Shaping a nanobody against a bacterial DUF2283 protein

A phenylalanine on a strand of the target, a bacterial DUF2283 domain-containing protein, offers a large nonpolar ring beside a strongly acidic loop. The binder is a nanobody that covers both. All structures and binding effects here are model predictions, and experiments might show otherwise.

Target: METAVFKSYENGYYTFLFDNGEDMIFEEVHPRVLKQFDLKIDSSLVGKEFRVSFVEVFDDGDEDFLIYRIESLKPL

Starting nanobody: QVQLVESGGGSVQAGGSLRLSCAASGSTLSTYVMAWFRQAPGKGREGVAVIGSSTYYRDAVKGRFTISQDNAKNTLYLQMNSLKPEDTAMYYCAAAERPRGTGTTRPRLRFEYWGQGTQVTVSS

Predicted complex (target, then binder):
């Protein structure tokens, strides 16, 4: 699990800024996480810090690509 | 940059096991996200398993196949148990470069490096 700040959601892309200064783009979020933190709509989450876990998964449309999926978010 | 060579394929009866190996040279596996793919005759190539930040499996193989990596030997493995005729395919290992920690805006990794494949045939 790594620490990151939620920066934005735009057109299917969730951007987090990790402690190492790296922006990561996630294309999927586990449904249970979205039920707890509605990253698409709740603007109050922008700038909030989380412990983040994620997995690389095959893209449904072209399995020669991997995308990142958020598996859990824990508020700090 | 990385060269990948699969081995361990063969013919086995349904219910049997095989362990595939993918030896890497030219670069260390730990700098890549590694995966196994397979392609049955007349079908498209499909992803089987990924080992990256964690492991991920196609539903059809979950619980039967295990992806693992030995960084000291620079080798990727696929342990295949409870094999079914539907698992018959050419199996490929593939590598995707991890994003650098600077300025990436693209969320996707592409598998750029591929082995030649090893044939797995499962008879009923």
């Amino acid at each position: 699990m790594e620490t990151a700040v939620f920066k934005s959601y735009e057109n299917g892309y969730y951007t987090f800024l990790f402690d190492n200064g790296e922006d990561m783009i996630f294309e999927e979020v586990h449904p249970r996480v979205l039920k707890q933190f509605d990253l698409k709509i709740d603007s109050s989450l922008v700038g909030k810090e989380f412990r983040v876990s994620f997995v690389e998964v095959f893209d449904d449309g072209d399995e020669d690509f991997l995308i990142y999926r958020i598996e859990s978010l824990k508020p700090l | 940059q990385v060269q990948l060579v699969e081995s361990g394929g063969g013919s086995v009866q349904a219910g049997g096991s095989l362990r595939l190996s993918c030896a890497a040279s030219g670069s260390t596996l730990s700098t890549y996200v590694m995966a196994w793919f397979r392609q049955a005759p007349g079908k498209g190539r499909e992803g089987v398993a990924v080992i990256g930040s964690s492991t991920y499996y196609r539903d059809a193989v979950k619980g039967r196949f295990t992806i693992s990596q030995d960084n000291a030997k620079n080798t990727l493995y696929l342990q295949m148990n409870s094999l079914k005729p539907e698992d018959t395919a050419m199996y490929y290992c593939a590598a995707a470069e991890r994003p650098r920690g600077t300025g990436t805006t693209r969320p996707r990794l592409r598998f750029e490096y591929w082995g030649q494949g090893t044939q797995v045939t499962v008879s009923s």

Numbering runs sequentially along each chain, without an antibody scheme. Initially, binder Ala35, Phe37, Val50, Tyr56 and Phe111 surround that ring, target Phe58, while binder Arg45, Arg58 and Arg108 pair with target acids. Each trial makes replacements in the template, the best nanobody so far, and is compared with it.

Trial 1. What do Tyr56 to Phe in CDR2, with Gly101 to His and Arg110 to Asp in CDR3, mean for target engagement?

Result: Probably weaker engagement. Phe56 keeps the tyrosine's contacts with target Val57 and Phe58, and His101 gains a backbone hydrogen bond to target Glu22. However, Asp110 only grazes target Phe65, against which the arginine rested. Binder Arg108 also loses its salt bridge to target Asp59, and binder Phe111 its packing against target Phe58 and Asp64. No single replacement can be blamed.

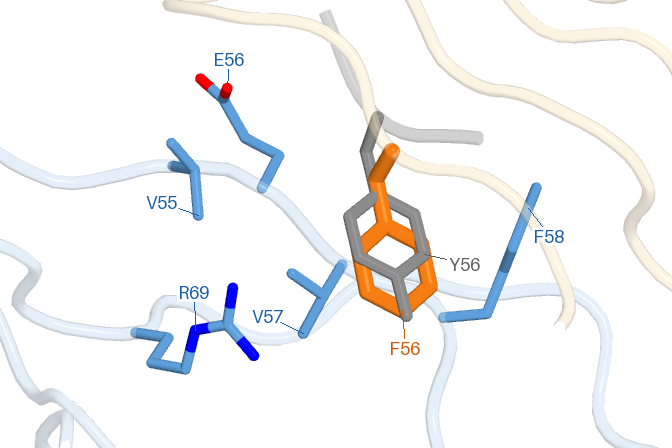
Tyr56 to Phe near target Val57 and Phe58, with the old side chain gray, the new one orange and target residues blue. Here and below, any dashes link polar atoms that lie close in one sampled model; the text goes by what most predictions agree on, which may be fewer bonds.

Trial 2. Does Gly101 to Arg alone help or harm binding?

Result: Neither, by prediction. The arginine lies against target Glu22, which the glycine hardly reached, but forms no salt bridge with it. The template keeps glycine.

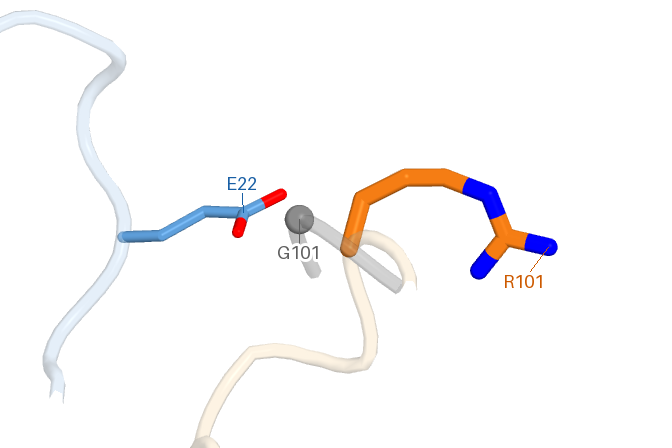
Gly101 to Arg beside target Glu22.

Trial 3. How would binding shift if CDR3 took on Phe111 to Lys?

Result: It would likely weaken. The phenylalanine sits against target Phe58, Asp64 and Leu66. Lysine hydrogen-bonds to the target backbone from Glu63 to Phe65 but gives up Phe58, and binder Ala35, Arg45 and Gly47 lose contacts too. A charged tip seems a poor fit for this partly nonpolar spot, despite the nearby acids.

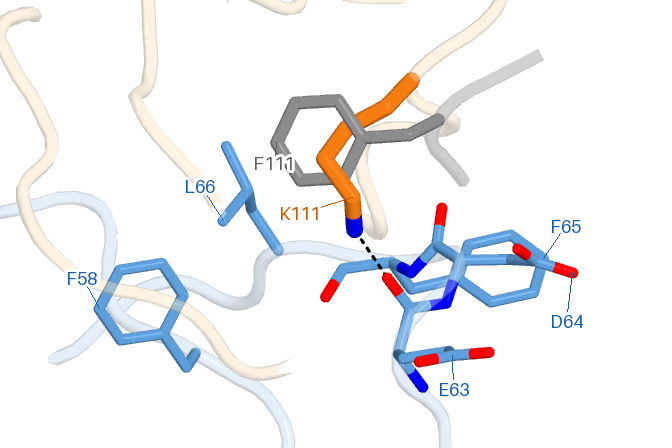
Phe111 to Lys among target Phe58, Glu63, Asp64, Phe65 and Leu66.

Trial 4. Does Arg110 to Glu impair binding?

Result: No, predicted binding is left about intact. Glutamate rests against target Phe65 as arginine does, suggesting that this contact needs no positive charge. Arg110 stays in the template.

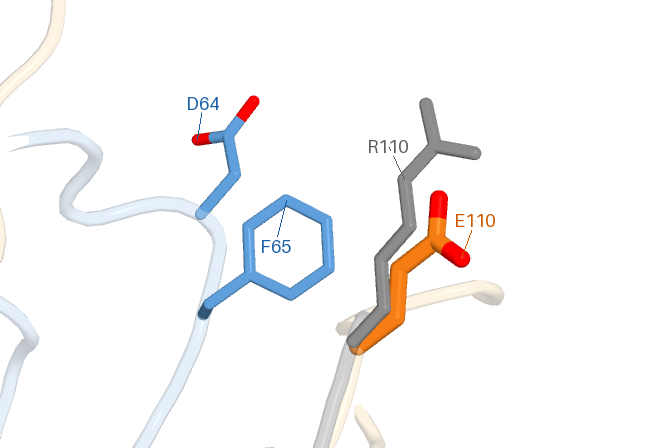
Arg110 to Glu near target Asp64 and Phe65.

Trial 5. How does Pro107 to Ala in CDR3 alter the interaction?

Result: The modelled interaction is diminished. Proline only brushes target Ile25 and Tyr68, whereas alanine, which has a free backbone NH, forms backbone hydrogen bonds with both and contacts target Phe26. Elsewhere, though, binder Val33, Ala35 and Phe37 lose touch with target Leu66, Phe58 and Glu63, respectively. Those losses may outweigh the local gain.

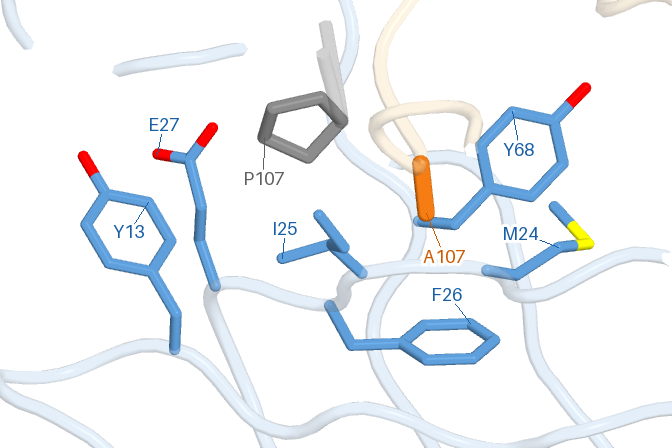
Pro107 to Ala near target Ile25, Phe26 and Tyr68.

Trial 6. Does Arg58 to Ser in CDR2 improve affinity?

Result: No, computed affinity is steady. The salt bridge to target Glu63 disappears, and serine finds no lasting partner, so that bridge appears dispensable. The template retains arginine.

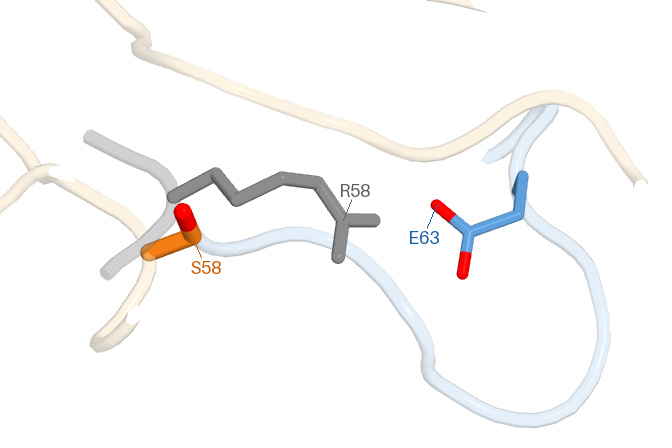
Arg58 to Ser near target Glu63.

Trial 7. What does Arg100 to Lys in CDR3 mean for engagement?

Result: Probably stronger engagement, and Lys100 enters the template. Both side chains are positive and make only glancing contact with target Glu22, so the contacts do not explain the gain.

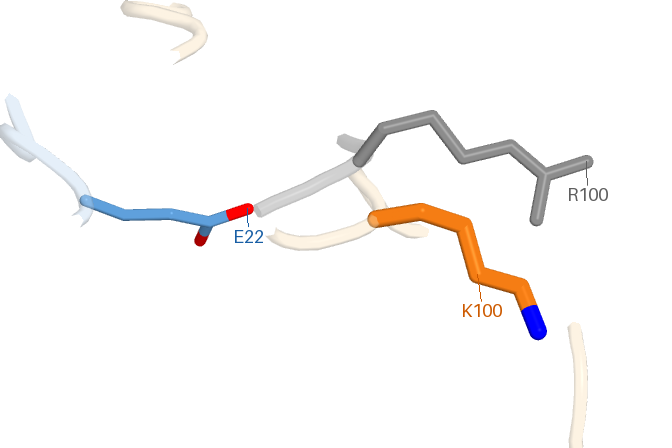
Arg100 to Lys beside target Glu22.

Trial 8. Does Gly52 to Ser in CDR2 help or harm binding?

Result: It is predicted to harm. Serine hydrogen-bonds to target Glu56, which glycine scarcely touches, but neighboring binder Ser53 loses its own hydrogen bonds to that glutamate. Binder Pro107 also leaves target Ile25, although nearby CDR3 residues gain contacts. The new hydroxyl seems to displace a better arrangement.

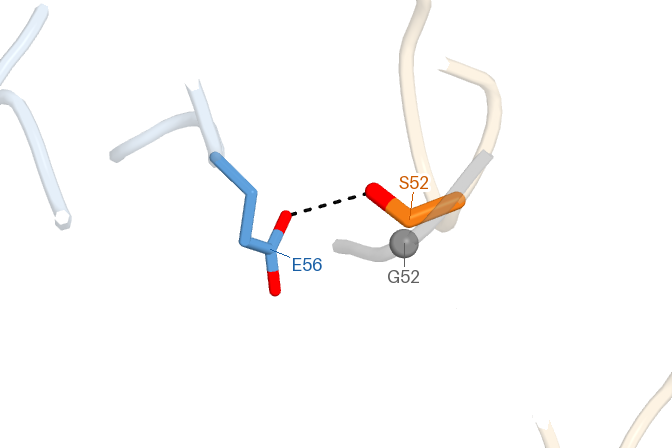
Gly52 to Ser beside target Glu56.

Trial 9. How would binding shift with Arg58 to Pro?

Result: It would likely weaken. Proline gives up the salt bridge to target Glu63 and only skims target Phe58, while binder Phe111 loses contact with that ring. Since serine shed the bridge harmlessly on the earlier template, disturbed packing is the likelier cause.

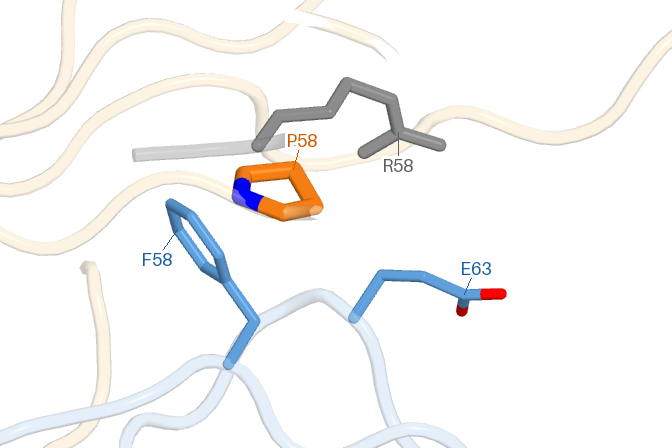
Arg58 to Pro near target Phe58 and Glu63.

Trial 10. Does Arg58 to His impair binding?

Result: Yes, predicted binding is severely impaired. Histidine makes no stable contact in place of the bridge to target Glu63, and binder Phe111 again parts from target Phe58. Rings may fit poorly here, but the contacts do not show why histidine costs so much more than proline.

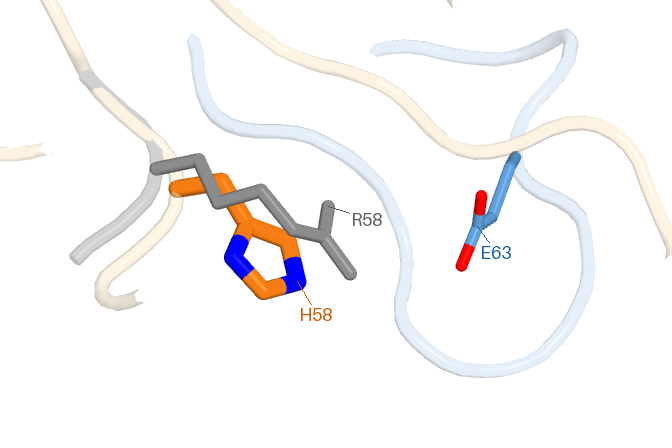
Arg58 to His near target Glu63.

Trial 11. How does Arg110 to Asn alter the interaction?

Result: The computed interaction is diminished. Asparagine still lies against target Phe65, and binder Phe37 gains contact with target Asp64, but binder Phe111 comes away from target Phe58. The cost may lie in that neighboring change.

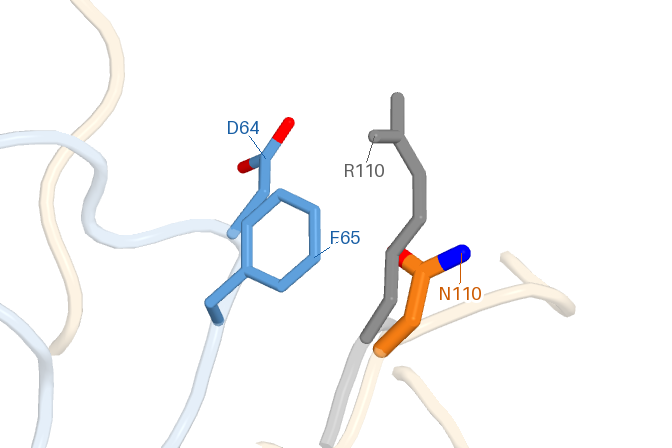
Arg110 to Asn near target Asp64 and Phe65.

Trial 12. Does Arg110 to Ile improve affinity?

Result: No, predicted affinity drops. Isoleucine keeps the contact with target Phe65, and nothing else visibly accounts for the decline. Offering this aromatic ring a more hydrophobic partner is apparently not enough.

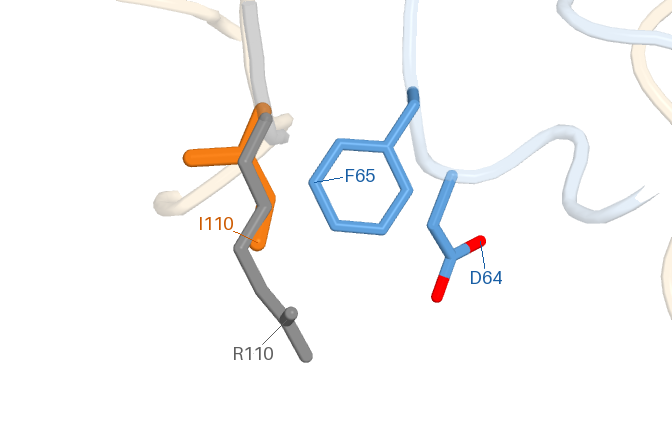
Arg110 to Ile near target Asp64 and Phe65.

Trial 13. What do Ser53 to Lys in CDR2, with Gly101 to Arg and Thr105 to His in CDR3, mean for engagement?

Result: Probably weaker engagement. Lys53 and Arg101 both form salt bridges with target Glu2. In exchange, position 53 loses its side-chain hydrogen bond to target Glu56 and its contact with Phe54, and position 101 loses the backbone bond it makes to target Glu22 in this template. His105 meets target Ile25 more loosely than threonine, and binder Arg108 lets go of target Glu27. The new charge pairs seem not to repay these losses, though the three effects cannot be separated.

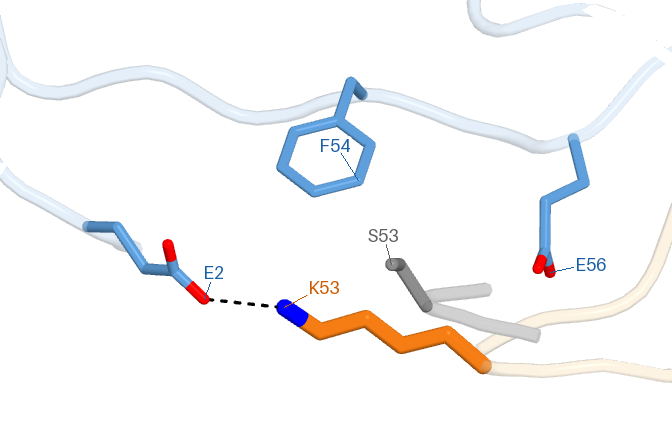
Ser53 to Lys with target Glu2, Phe54 and Glu56.

Trial 14. Does Pro107 to Ser help or harm binding?

Result: It helps in the model, and Ser107 joins Lys100 in the template. Serine keeps proline's contact with target Ile25. Next door, binder Arg106 gains a backbone hydrogen bond with Ile25 and settles against target Met24, while binder Phe37 reaches target Asp64. The loop may now fit this strand better without the losses seen with alanine, whose result warns that removing proline does not suffice.

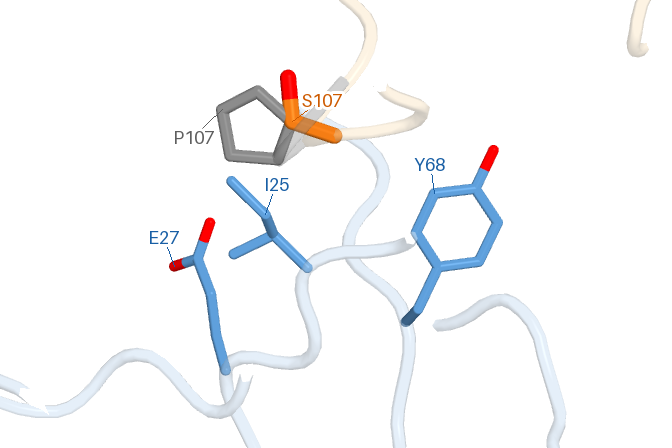
Pro107 to Ser near target Ile25, Glu27 and Tyr68.

Trial 15. How would binding shift with Val50 to Asn in CDR2, plus Arg108 to Tyr and Leu109 to Asn in CDR3?

Result: It would likely weaken greatly. Tyr108 still meets target Phe65 but cannot keep arginine's salt bridges to target Glu27 and Asp59. Both asparagines lose the nonpolar contact that valine and leucine made with target Leu66, although Asn109 preserves the backbone bond to it and Asn50 adds a hydrogen bond to the backbone of target Glu56. Lost charge pairing and lost hydrophobic cover probably both matter, in unknown shares.

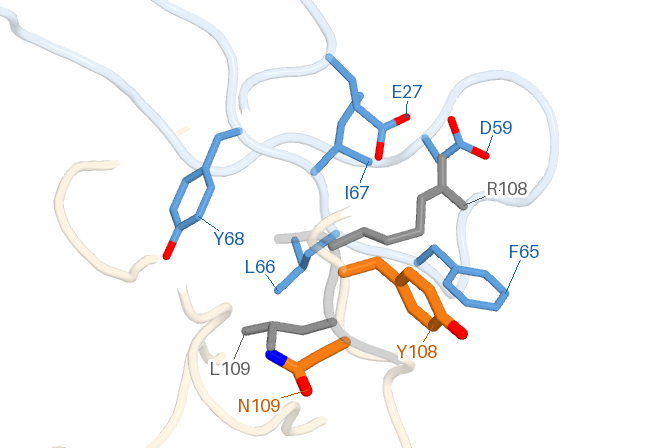
Arg108 to Tyr and Leu109 to Asn near target Glu27, Asp59, Phe65 and Leu66.

Trial 16. Do Ser107 to Gly, Arg110 to Pro and Glu112 to Asp, all in CDR3, impair binding?

Result: No, modelled binding is left about intact. Gly107 touches target Ile25 more lightly than serine. Pro110 stays against target Phe65 but forfeits the salt bridge that arginine makes to target Asp64 in this template, while binder Phe111 gains contact with Phe65. Neither acid at 112 holds the target. The template is unchanged.

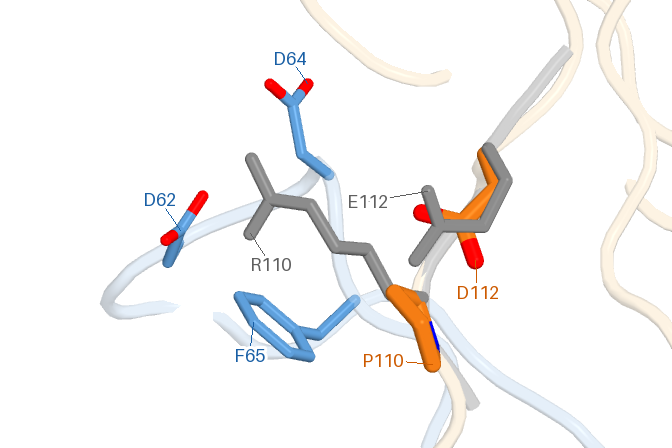
Arg110 to Pro and Glu112 to Asp near target Asp62, Asp64 and Phe65.

Trial 17. How do Ser107 to Gly, Arg110 to Pro and Phe111 to Ile alter the interaction?

Result: The predicted interaction is enhanced, and all three enter the template. Gly107 now forms backbone hydrogen bonds with target Ile25 and Tyr68, and Pro110 again keeps target Phe65 without the Asp64 bridge. Ile111 retains the backbone bond to target Asp64 and trades target Phe58 and Leu66 for Phe65, while binder Phe37 moves onto Leu66. Comparison with the previous trial points to isoleucine, perhaps because its smaller nonpolar side chain lets the loop settle. Position 112 also differs between the two, however, and Ile111 is never tested alone.

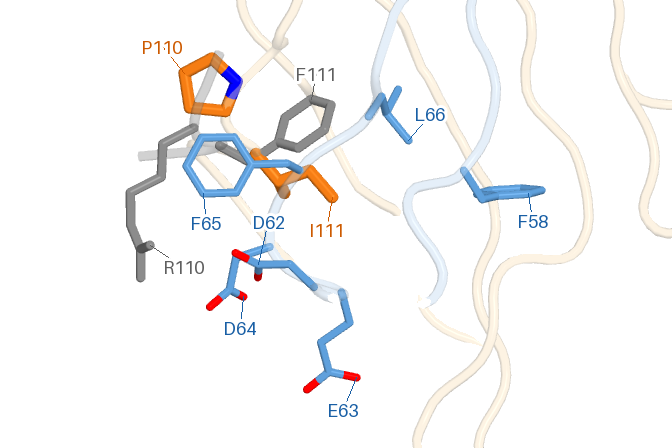
Phe111 to Ile and Arg110 to Pro near target Phe58, Asp64, Phe65 and Leu66.

The best design overall carries Lys100, Gly107, Pro110 and Ile111. It is predicted to bind far better than the starting nanobody, with a confidently modelled interface.

Final nanobody: QVQLVESGGGSVQAGGSLRLSCAASGSTLSTYVMAWFRQAPGKGREGVAVIGSSTYYRDAVKGRFTISQDNAKNTLYLQMNSLKPEDTAMYYCAAAERPKGTGTTRGRLPIEYWGQGTQVTVSS

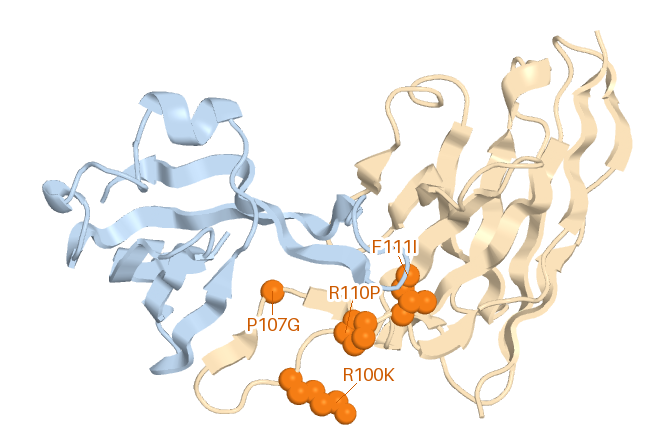
The final complex, with the target pale blue, the binder pale orange and side chains that differ from the start as orange spheres.

For this target, the predictions favor nonpolar cover over its Phe58 and Leu66, shared among binder Val33, Phe37, Val50, Tyr56 and Leu109. They also favor a CDR3 whose backbone pairs with the target at Asp23, Ile25, Asp64, Leu66 and Tyr68. Serine at binder position 107 supports that fit, as does glycine in combination with Pro110 and Ile111, which both rest against target Phe65. Position 111 does better nonpolar than charged.

Among polar contacts, the best models keep binder Arg108 facing target Glu27 and Asp59, and binder Ser53 bonded to target Glu56 with glycine beside it at 52. Lysine is preferred at 100, for unclear reasons. In the settings tried, the predictions disfavor serine at 52, proline or histidine at 58, alanine at 107, asparagine or isoleucine at 110, and lysine at 111. Acidic as the site is, they do not reward extra positive charge or new hydrogen bonds that come at the expense of established contacts.